# Designing a nanobody against a Nitrosomonas toxin

This site on a Nitrosomonas toxin poses a problem of mixed chemistry. Its helices carry acidic, basic and aromatic side chains close together, while a neighbouring strand offers backbone hydrogen bonds and nonpolar surface. A binder has to cover the oily patches without burying charges that lack a partner.

Target sequence: MPRFIVAPRAREDIKKIGRYTRKKWGGKQSDKYLRGLEQRFQWLTDNPRIGSNRDEIKEGYHSFLYEKHTVFYTVTTNGDVNIIGIVGPGQSLNKYFN

Starting nanobody: QVQLVETGGGLVQAGGSLRLSCVASGGTFSSYNMGWFRQAPGKERDFVAGISWDGDYTYYQDSVKGRFTISRDNAKNTVYLQMNSLKPEDTAVYYCKATLWKRGTVYTASSVWGRGTLVTVSS

Folding the sequences together gives this model.
């Protein structure tokens, strides 16, 4: 049975995104952005290969772009998805992962 | 347990249109994310389009974007796939899928499939 997990670091990233987007766009638009992100995680379990291969960061890593953020994830042999991090514009990938 | 029945498949010439319907029974339809998948002969079943339980979010495979439209009518317990500008490559058995997600530390899904409806696009 397919499922996904949002790892602790990704949970913190989502909280930061929520605070930033609420301040910048207001609560209604922030909630819409976060709901859309969650729907994208759900649909990722239907086609986990839709993202880009990111083995240069770490073997097994994939990513996809959701609006202004890049979502990083891994997939188990059972097809379960682990959302490992969410990186915004202006953030350094090297600093985030290293 | 929800049950799904697809209708609307058939033979159509390239450039034509078809509208698929998937009627759900035996459950709370408005709680389910709905999707369409297709399987061409000798190929694996591929995602085509999806729509959230509330209808607010849709997603399409790149090869059908702009040609296919997914929609739902929760009052009729029905999800639709409007297929325009059909190509021979769209020939497949089309399946409806209902998925119920439960939130938690781990998000889990329960899914049910329809029996499928055949779409044949001739040149």
């Amino acid at each position: 049975m397919p499922r996904f997990i949002v790892a602790p670091r990704a949970r913190e990233d989502i909280k930061k995104i929520g605070r930033y987007t609420r301040k910048k766009w207001g609560g209604k638009q922030s909630d819409k952005y976060l709901r859309g992100l969650e729907q994208r995680f759900q649909w990722l379990t239907d086609n986990p290969r839709i993202g880009s291969n990111r083995d240069e960061i770490k073997e097994g890593y994939h990513s996809f772009l959701y609006e202004k953020h890049t979502v990083f994830y891994t997939v188990t042999t059972n097809g379960d998805v682990n959302i490992i991090g969410i990186v915004g514009p202006g953030q350094s990938l090297n600093k985030y992962f290293n | 347990q929800v049950q799904l029945v697809e209708t609307g498949g058939g033979l159509v010439q390239a450039g034509g249109s078809l509208r698929l319907s998937c009627v759900a029974s035996g459950g709370t339809f408005s709680s389910y994310n709905m999707g369409w998948f297709r399987q061409a002969p000798g190929k694996e079943r591929d995602f085509v389009a999806g729509i959230s339980w509330d209808g607010d979010y849709t997603y399409y495979q790149d090869s059908v974007k702009g040609r296919f439209t997914i929609s739902r009518d929760n009052a009729k317990n029905t999800v639709y796939l409007q297929m325009n500008s059909l190509k021979p490559e769209d020939t497949a058995v089309y399946y409806c899928k209902a998925t119920l997600w439960k939130r938690g530390t781990v998000y889990t899904a329960s899914s049910v499939w329809g029996r499928g409806t055949l779409v044949t696009v001739s040149s």

Nothing here has been assayed: the structures and all effects on binding are a model's predictions. Residues are numbered sequentially along each chain, not by an antibody scheme. Every substitution is in the nanobody, whose binding loops are called CDRs. Each mutant is made from, and compared with, the reference, meaning the best design so far.

## 1. D54N and D56S

Problem: What happens when D54N and D56S neutralize two CDR2 aspartates?

Solution: The mutant is expected to be a weaker binder, so the starting design remains the reference. Both aspartates form salt bridges with target R35, which neutral asparagine and serine cannot do. Lost charge pairing is the likely cause, though the mutant has no reliable modelled pose.

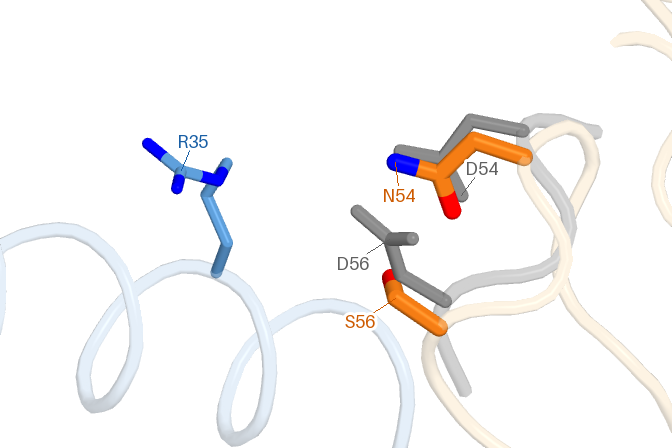
D54N and D56S near target R35, with old side chains in gray, new ones in orange and target residues in blue. Here and below, any dashes link polar atoms that lie close in one sampled model; the description keeps to bonds found in a majority of the models.

## 2. I51E and T58G

Problem: How does CDR2 respond to I51E with T58G?

Solution: A much weaker binder is expected, and neither substitution is kept. I51 only grazes target W43, T58 has no lasting contact, and the mutant cannot be placed confidently. Contacts do not explain the loss; a new charge and a flexible glycine may unsettle the loop.

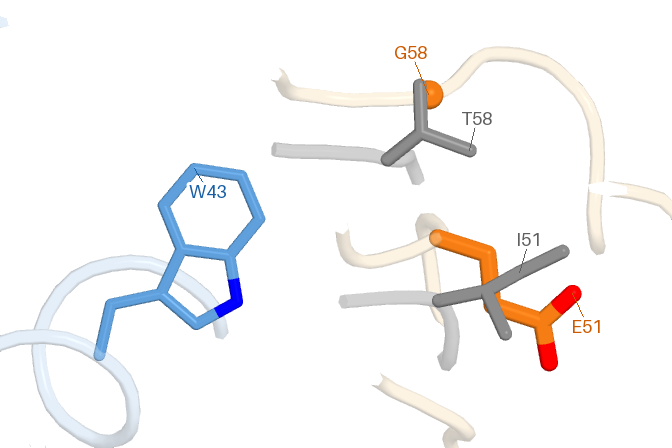
I51E and T58G with target W43.

## 3. Y57D and W101Y

Problem: What follows from Y57D in CDR2 and W101Y in CDR3?

Solution: This pair is expected to make a far weaker binder and is dropped. Y57 lies against target R35, G36 and Q39, hydrogen bonding to R35 and the K32 backbone, while W101 covers target F4, Q42 and T45. Both smaller replacements probably sacrifice packing, but their placement is uncertain.

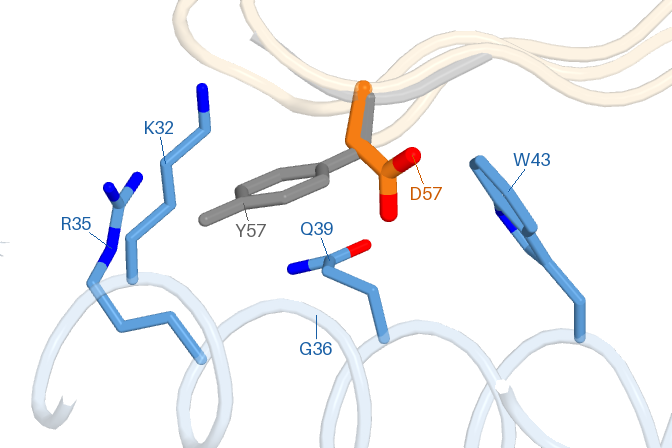
Y57D laid onto the earlier pose, with target K32, R35, G36, Q39 and W43.

## 4. Y107W

Problem: What does the larger ring of Y107W do in CDR3?

Solution: The mutant is expected to be a stronger binder and becomes the reference. Tryptophan keeps the backbone hydrogen bond to target F4 and the packing against F4 and E38, but gives up tyrosine's hydrogen bond to E38. Binder W101 also gains contact with target P2. Broader packing plausibly outweighs the lost bond.

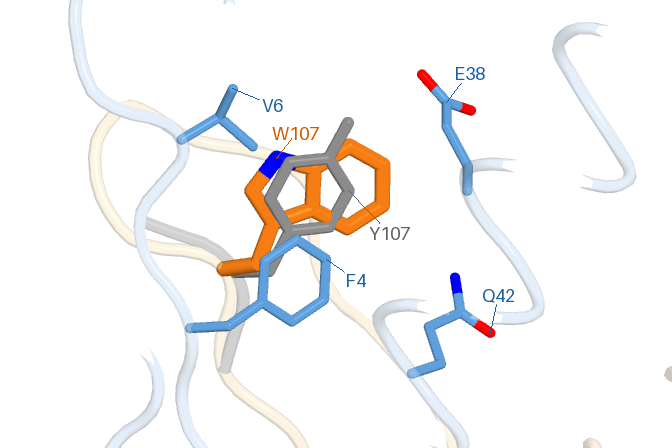
Y107W among target F4, V6, E38 and Q42.

## 5. S52V and W101Y

Problem: How does S52V in CDR2 combine with W101Y in CDR3?

Solution: The prediction is a much weaker binder, leaving the reference unchanged. S52 rests on target Q39, and W101 spans target P2, F4, Q42 and T45. Branched valine might crowd the first spot and tyrosine underfill the second, though no dependable pose shows either.

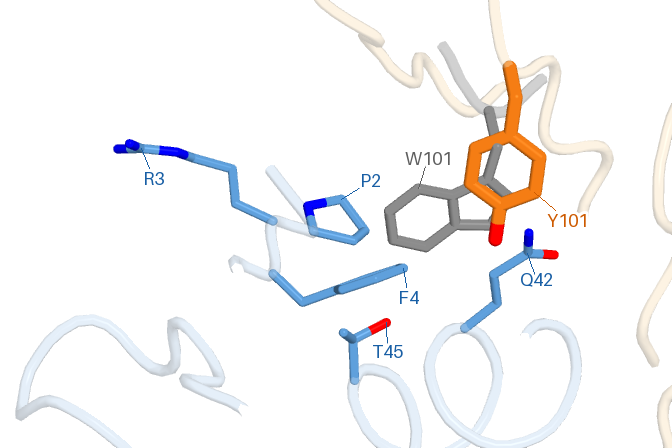
W101Y overlaid on the earlier pose, near target P2, F4, Q42 and T45.

## 6. Y57Q and W101Q

Problem: What if Y57Q and W101Q put glutamine in both loops?

Solution: Together they are expected to give a far weaker binder and are set aside. In the reference, Y57 covers target K32, R35, G36, Q39 and W43, and W101 reaches from the target's strand to its helix. The mutant's pose is unresolved, but flexible, polar glutamine probably cannot replace these flat surfaces.

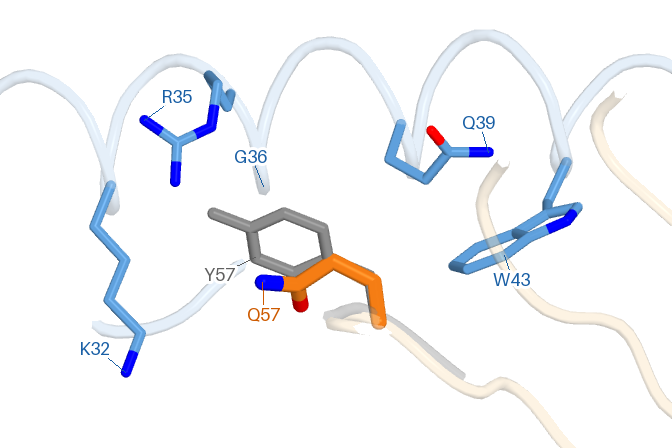
Y57Q laid onto the earlier pose, beside target K32, R35, G36, Q39 and W43.

## 7. Y57S and W101Y

Problem: How does the nanobody fare with Y57S and W101Y?

Solution: It is expected to be a much weaker binder, and the reference stands. Serine keeps a hydroxyl but lacks the reach of Y57 along the target helix, while tyrosine offers target F4 and Q42 less surface than W101. With no trustworthy pose and two substitutions, the blame cannot be divided.

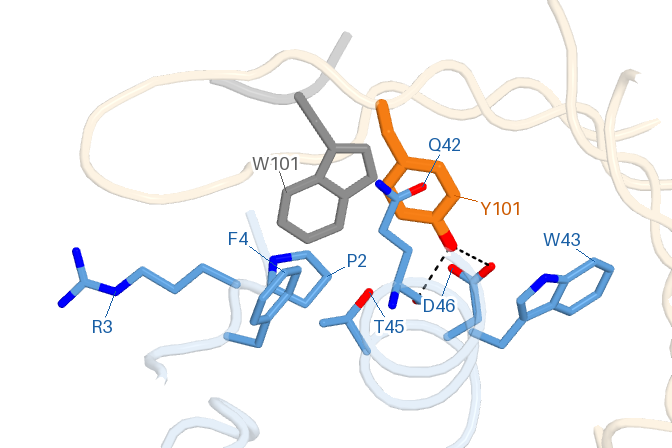
W101Y with target P2, F4, Q42, T45 and their neighbours.

## 8. T105D and S111T

Problem: What is the effect of T105D and S111T in CDR3?

Solution: A stronger binder is expected, and both join Y107W in the reference. Position 105 still brushes target I5 and now also target R11, while T111 makes a faint new contact with target P2. Attraction between aspartate and arginine may help, as may threonine's extra methyl, but neither is tested alone.

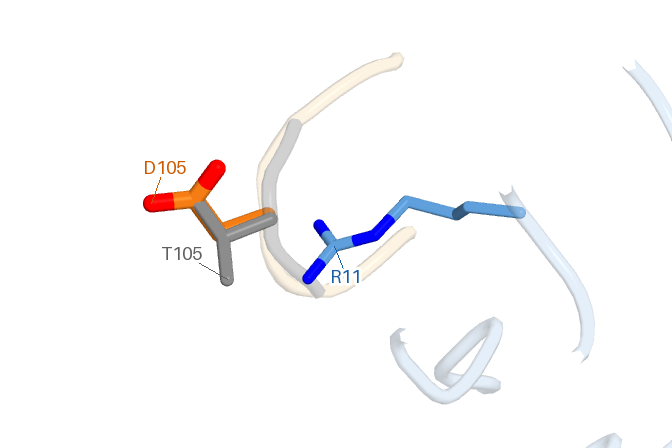
T105D beside target R11.

## 9. Y59K

Problem: What does Y59K do in CDR2?

Solution: This substitution alone is expected to produce a far weaker binder and is discarded. Y59 sits against target R40, W43 and I50. The mutant cannot be positioned reliably, but lysine presumably loses the ring's packing and brings a positive charge close to that arginine.

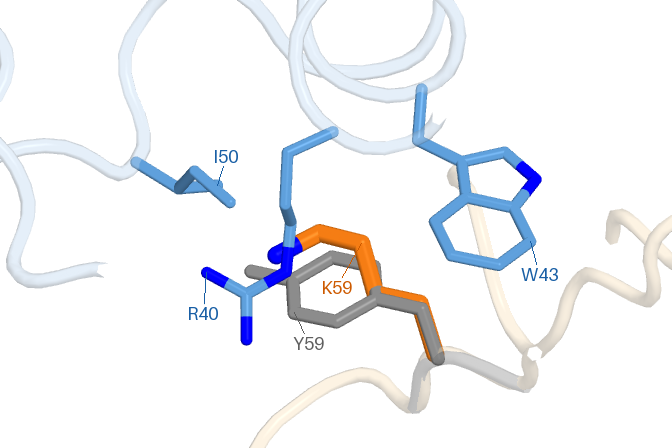
Y59K overlaid on the earlier pose, with target R40, W43 and I50.

## 10. Y57F

Problem: What changes when Y57F removes a hydroxyl from CDR2?

Solution: The mutant is expected to be a comparable binder, and the reference keeps tyrosine. The hydrogen bond to the target K32 backbone disappears, and the ring trades target R35 and G36 for R40 while retaining Q39 and W43. Binder Y59 loses its packing with target R40 and I50. The even outcome suggests that the ring at 57 matters more than its hydroxyl.

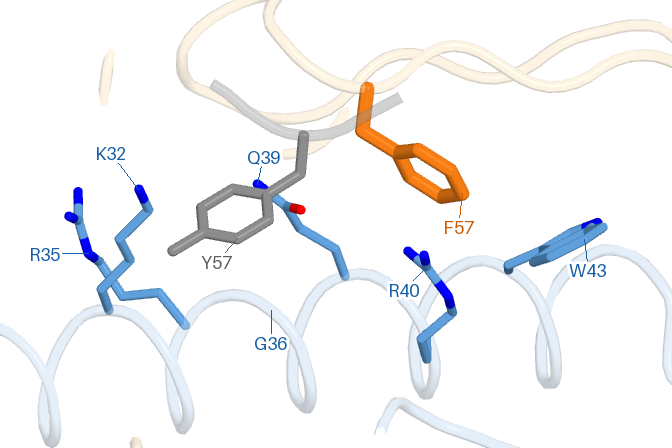
Y57F among target K32, R35, G36, Q39, R40 and W43.

## 11. Y57I and W107Y

Problem: What comes of pairing Y57I in CDR2 with W107Y in CDR3?

Solution: The expected result is a much weaker binder, which is not retained. I57 only skims the helix that Y57 covers. Y107 lies on target F4 and V6, without the backbone bond to F4 or the E38 contact. Binder S52 and Y59 also lose target Q39 and I50, respectively, suggesting a wider loosening.

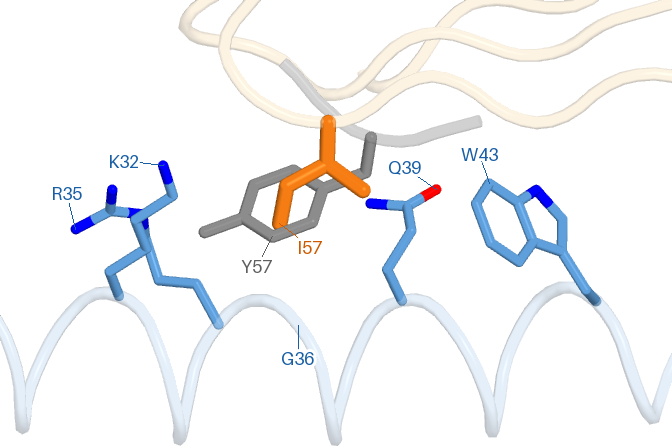
Y57I with target K32, R35, G36, Q39 and W43.

## 12. Y57E and W107K

Problem: How do the charges introduced by Y57E and W107K affect binding?

Solution: They are expected to make a far weaker binder, so the reference holds. Glutamate near target R35 and lysine near target E38 look complementary, yet no convincing pose emerges. Charge pairing probably cannot repay the loss of rings that also cover target W43 and F4.

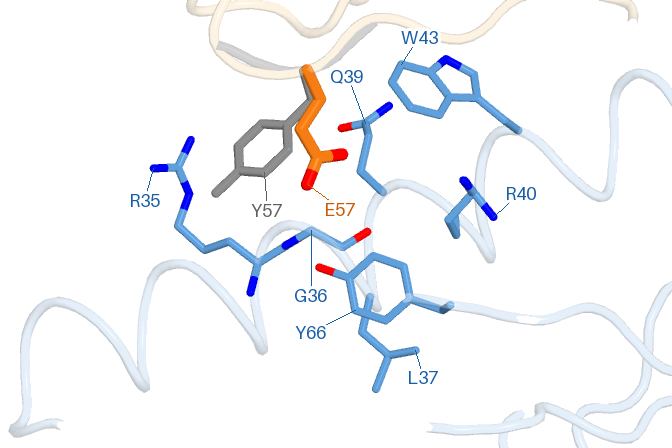
Y57E laid onto the earlier pose, near target R35, G36, Q39, R40 and W43.

## 13. V106G

Problem: What happens when V106G removes a CDR3 side chain?

Solution: A much weaker binder is predicted, and valine stays. V106 nestles against target R3 and I5, whereas glycine scarcely reaches target F4 and I5. The salt bridge from binder R103 to target E38 also disappears, so glycine may both remove packing and let the loop shift.

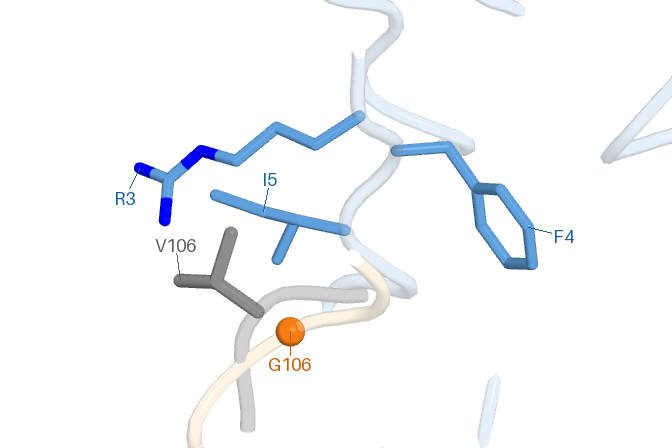
V106G beside target R3, F4 and I5.

## 14. D56I and W101N

Problem: How do D56I in CDR2 and W101N in CDR3 perform together?

Solution: This mutant is expected to be a far weaker binder and goes no further. In this reference D56 only grazes target R35, while W101 still covers target P2, F4, Q42 and T45. Losing tryptophan is the likelier cause, though the effects are not separated and the new pose is uncertain.

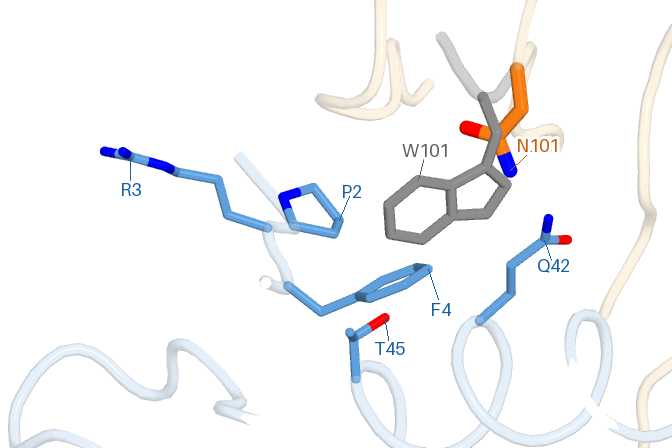
W101N overlaid on the earlier pose, with target P2, F4, Q42 and T45.

## 15. W107Y

Problem: What if W107Y alone restores the original CDR3 tyrosine?

Solution: The reversal is expected to yield a much weaker binder, so tryptophan remains. Tyrosine keeps the backbone bond and packing with target F4 but no longer lies against target E38. As in mutant 4, the larger ring seems better suited to spanning strand and helix.

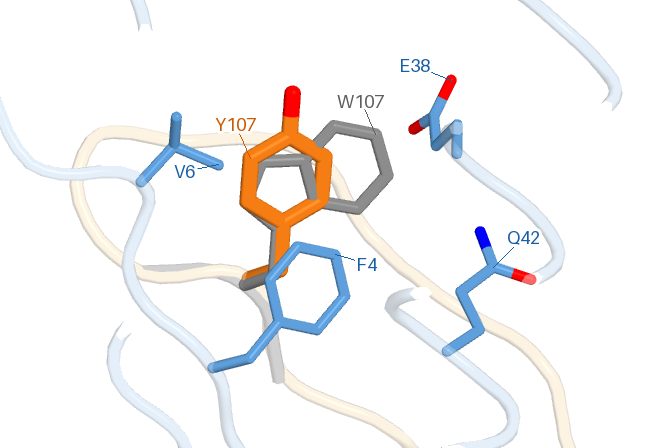
W107Y among target F4, V6, E38 and Q42.

## 16. W101D

Problem: What does W101D do by itself in CDR3?

Solution: It is expected to leave a far weaker binder and is not adopted. No credible pose is found, but a small, charged aspartate is unlikely to replace tryptophan against target P2, F4, Q42 and T45. This isolates position 101 and supports its suspected part in the earlier double mutants.

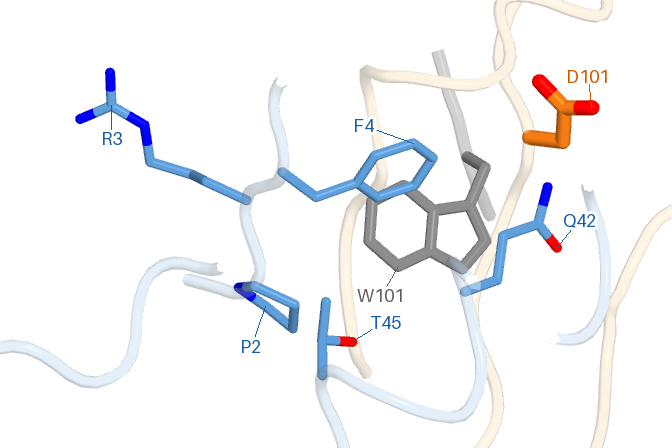
W101D laid onto the earlier pose, near target P2, F4, Q42 and T45.

## 17. W53G and S110K

Problem: What results from W53G in CDR2 with S110K in CDR3?

Solution: The mutant is expected to be a stronger binder, and both substitutions enter the reference. Position 53 has no stable target contact before or after, and K110 adds only a light touch on target M1. These contacts do not explain the gain, and neither substitution can claim it alone.

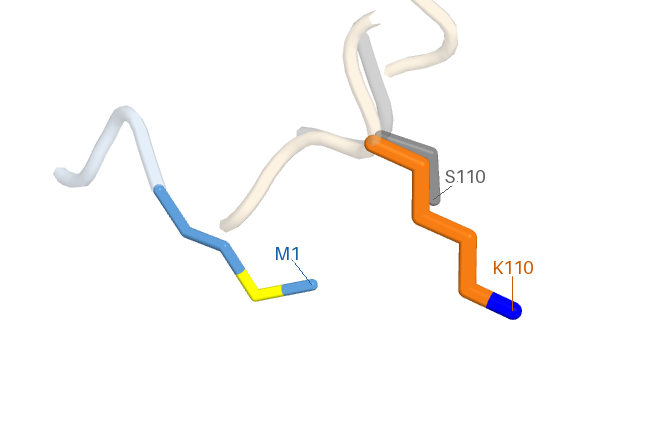
S110K beside target M1.

## 18. R103Y and D105E

Problem: How does CDR3 respond to R103Y and D105E?

Solution: A far weaker binder is expected, and the reference is unchanged. Y103 makes no lasting contact where R103 forms a salt bridge with target E38. E105 keeps the negative charge and grazes target I5, but no longer target R11. The missing salt bridge is a plausible cause, although both substitutions may contribute.

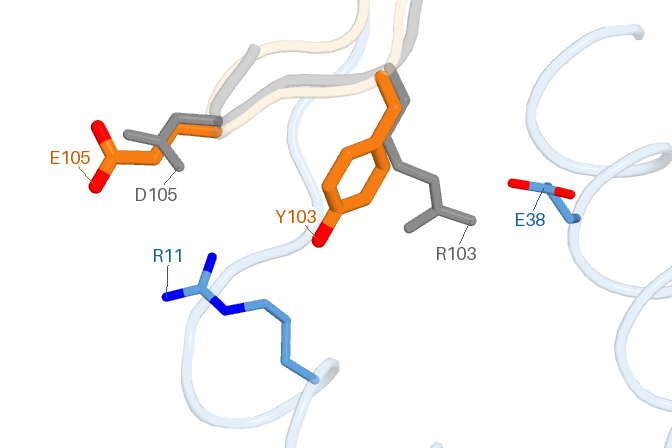
R103Y and D105E with target R11 and E38.

## 19. S52E and T108N

Problem: What follows from S52E in CDR2 and T108N in CDR3?

Solution: The pair is expected to give a much weaker binder and is left out. S52 fits against target Q39, and T108 against target R3. Glutamate may be too long for its space, and asparagine lacks threonine's methyl, but the pose is too uncertain to confirm either idea.

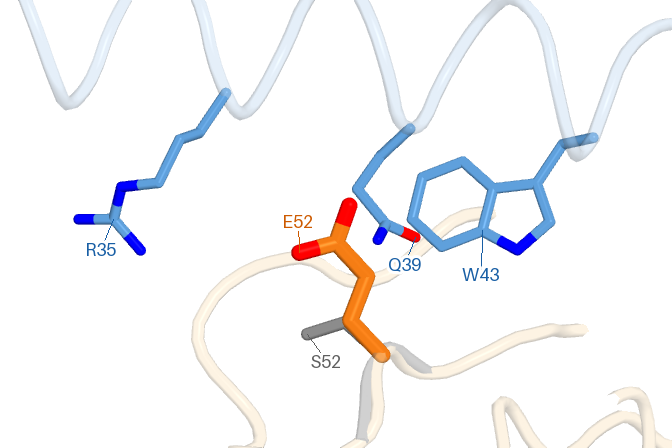
S52E overlaid on the earlier pose, with target R35, Q39 and W43.

## The resulting design

The best design is mutant 17, which carries W53G, T105D, Y107W, S110K and S111T. It is expected to be a much stronger binder than the start, and its interface is modelled with moderate confidence.

Final sequence: QVQLVETGGGLVQAGGSLRLSCVASGGTFSSYNMGWFRQAPGKERDFVAGISGDGDYTYYQDSVKGRFTISRDNAKNTVYLQMNSLKPEDTAVYYCKATLWKRGDVWTAKTVWGRGTLVTVSS

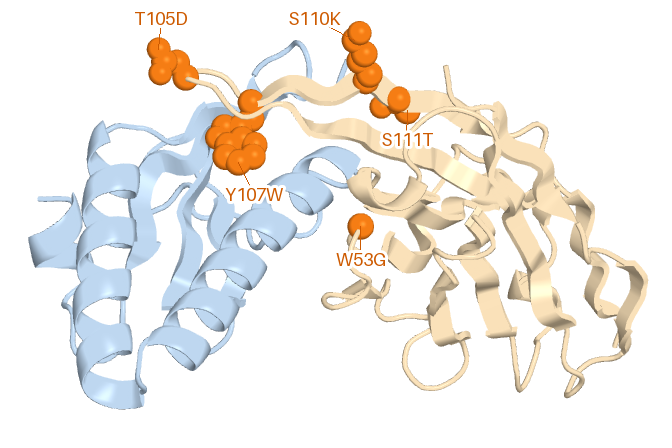
The whole final complex, with the target in pale blue, the binder in pale orange and side chains that differ from the start as orange spheres.

## What this target wants from a binder

The predictions favor aromatic side chains in both CDR2 and CDR3. Tryptophans at binder positions 101 and 107 link target F4 to the adjacent helix. Tyrosine or phenylalanine at 57 covers target Q39 and W43, and tyrosine at 59 meets target R40, W43 and I50. Along the target's first residues, binder V106 supplies nonpolar packing while W107 and A109 make backbone hydrogen bonds.

Around this core, the favored design pairs binder D54 with target R35 and binder R103 with target E38, and keeps a small serine at 52, although the evidence for each comes from double mutants. Binder K97 pairs with target D46, and binder N33 hydrogen bonds to target Q39 and Q42, but neither is tested.

The predictions argue against replacing the interface rings with small or charged side chains, placing glycine at 106, or removing charge partners. Positions with little target contact offer room for predicted gains, but I51E with T58G shows that they are not automatically safe to change.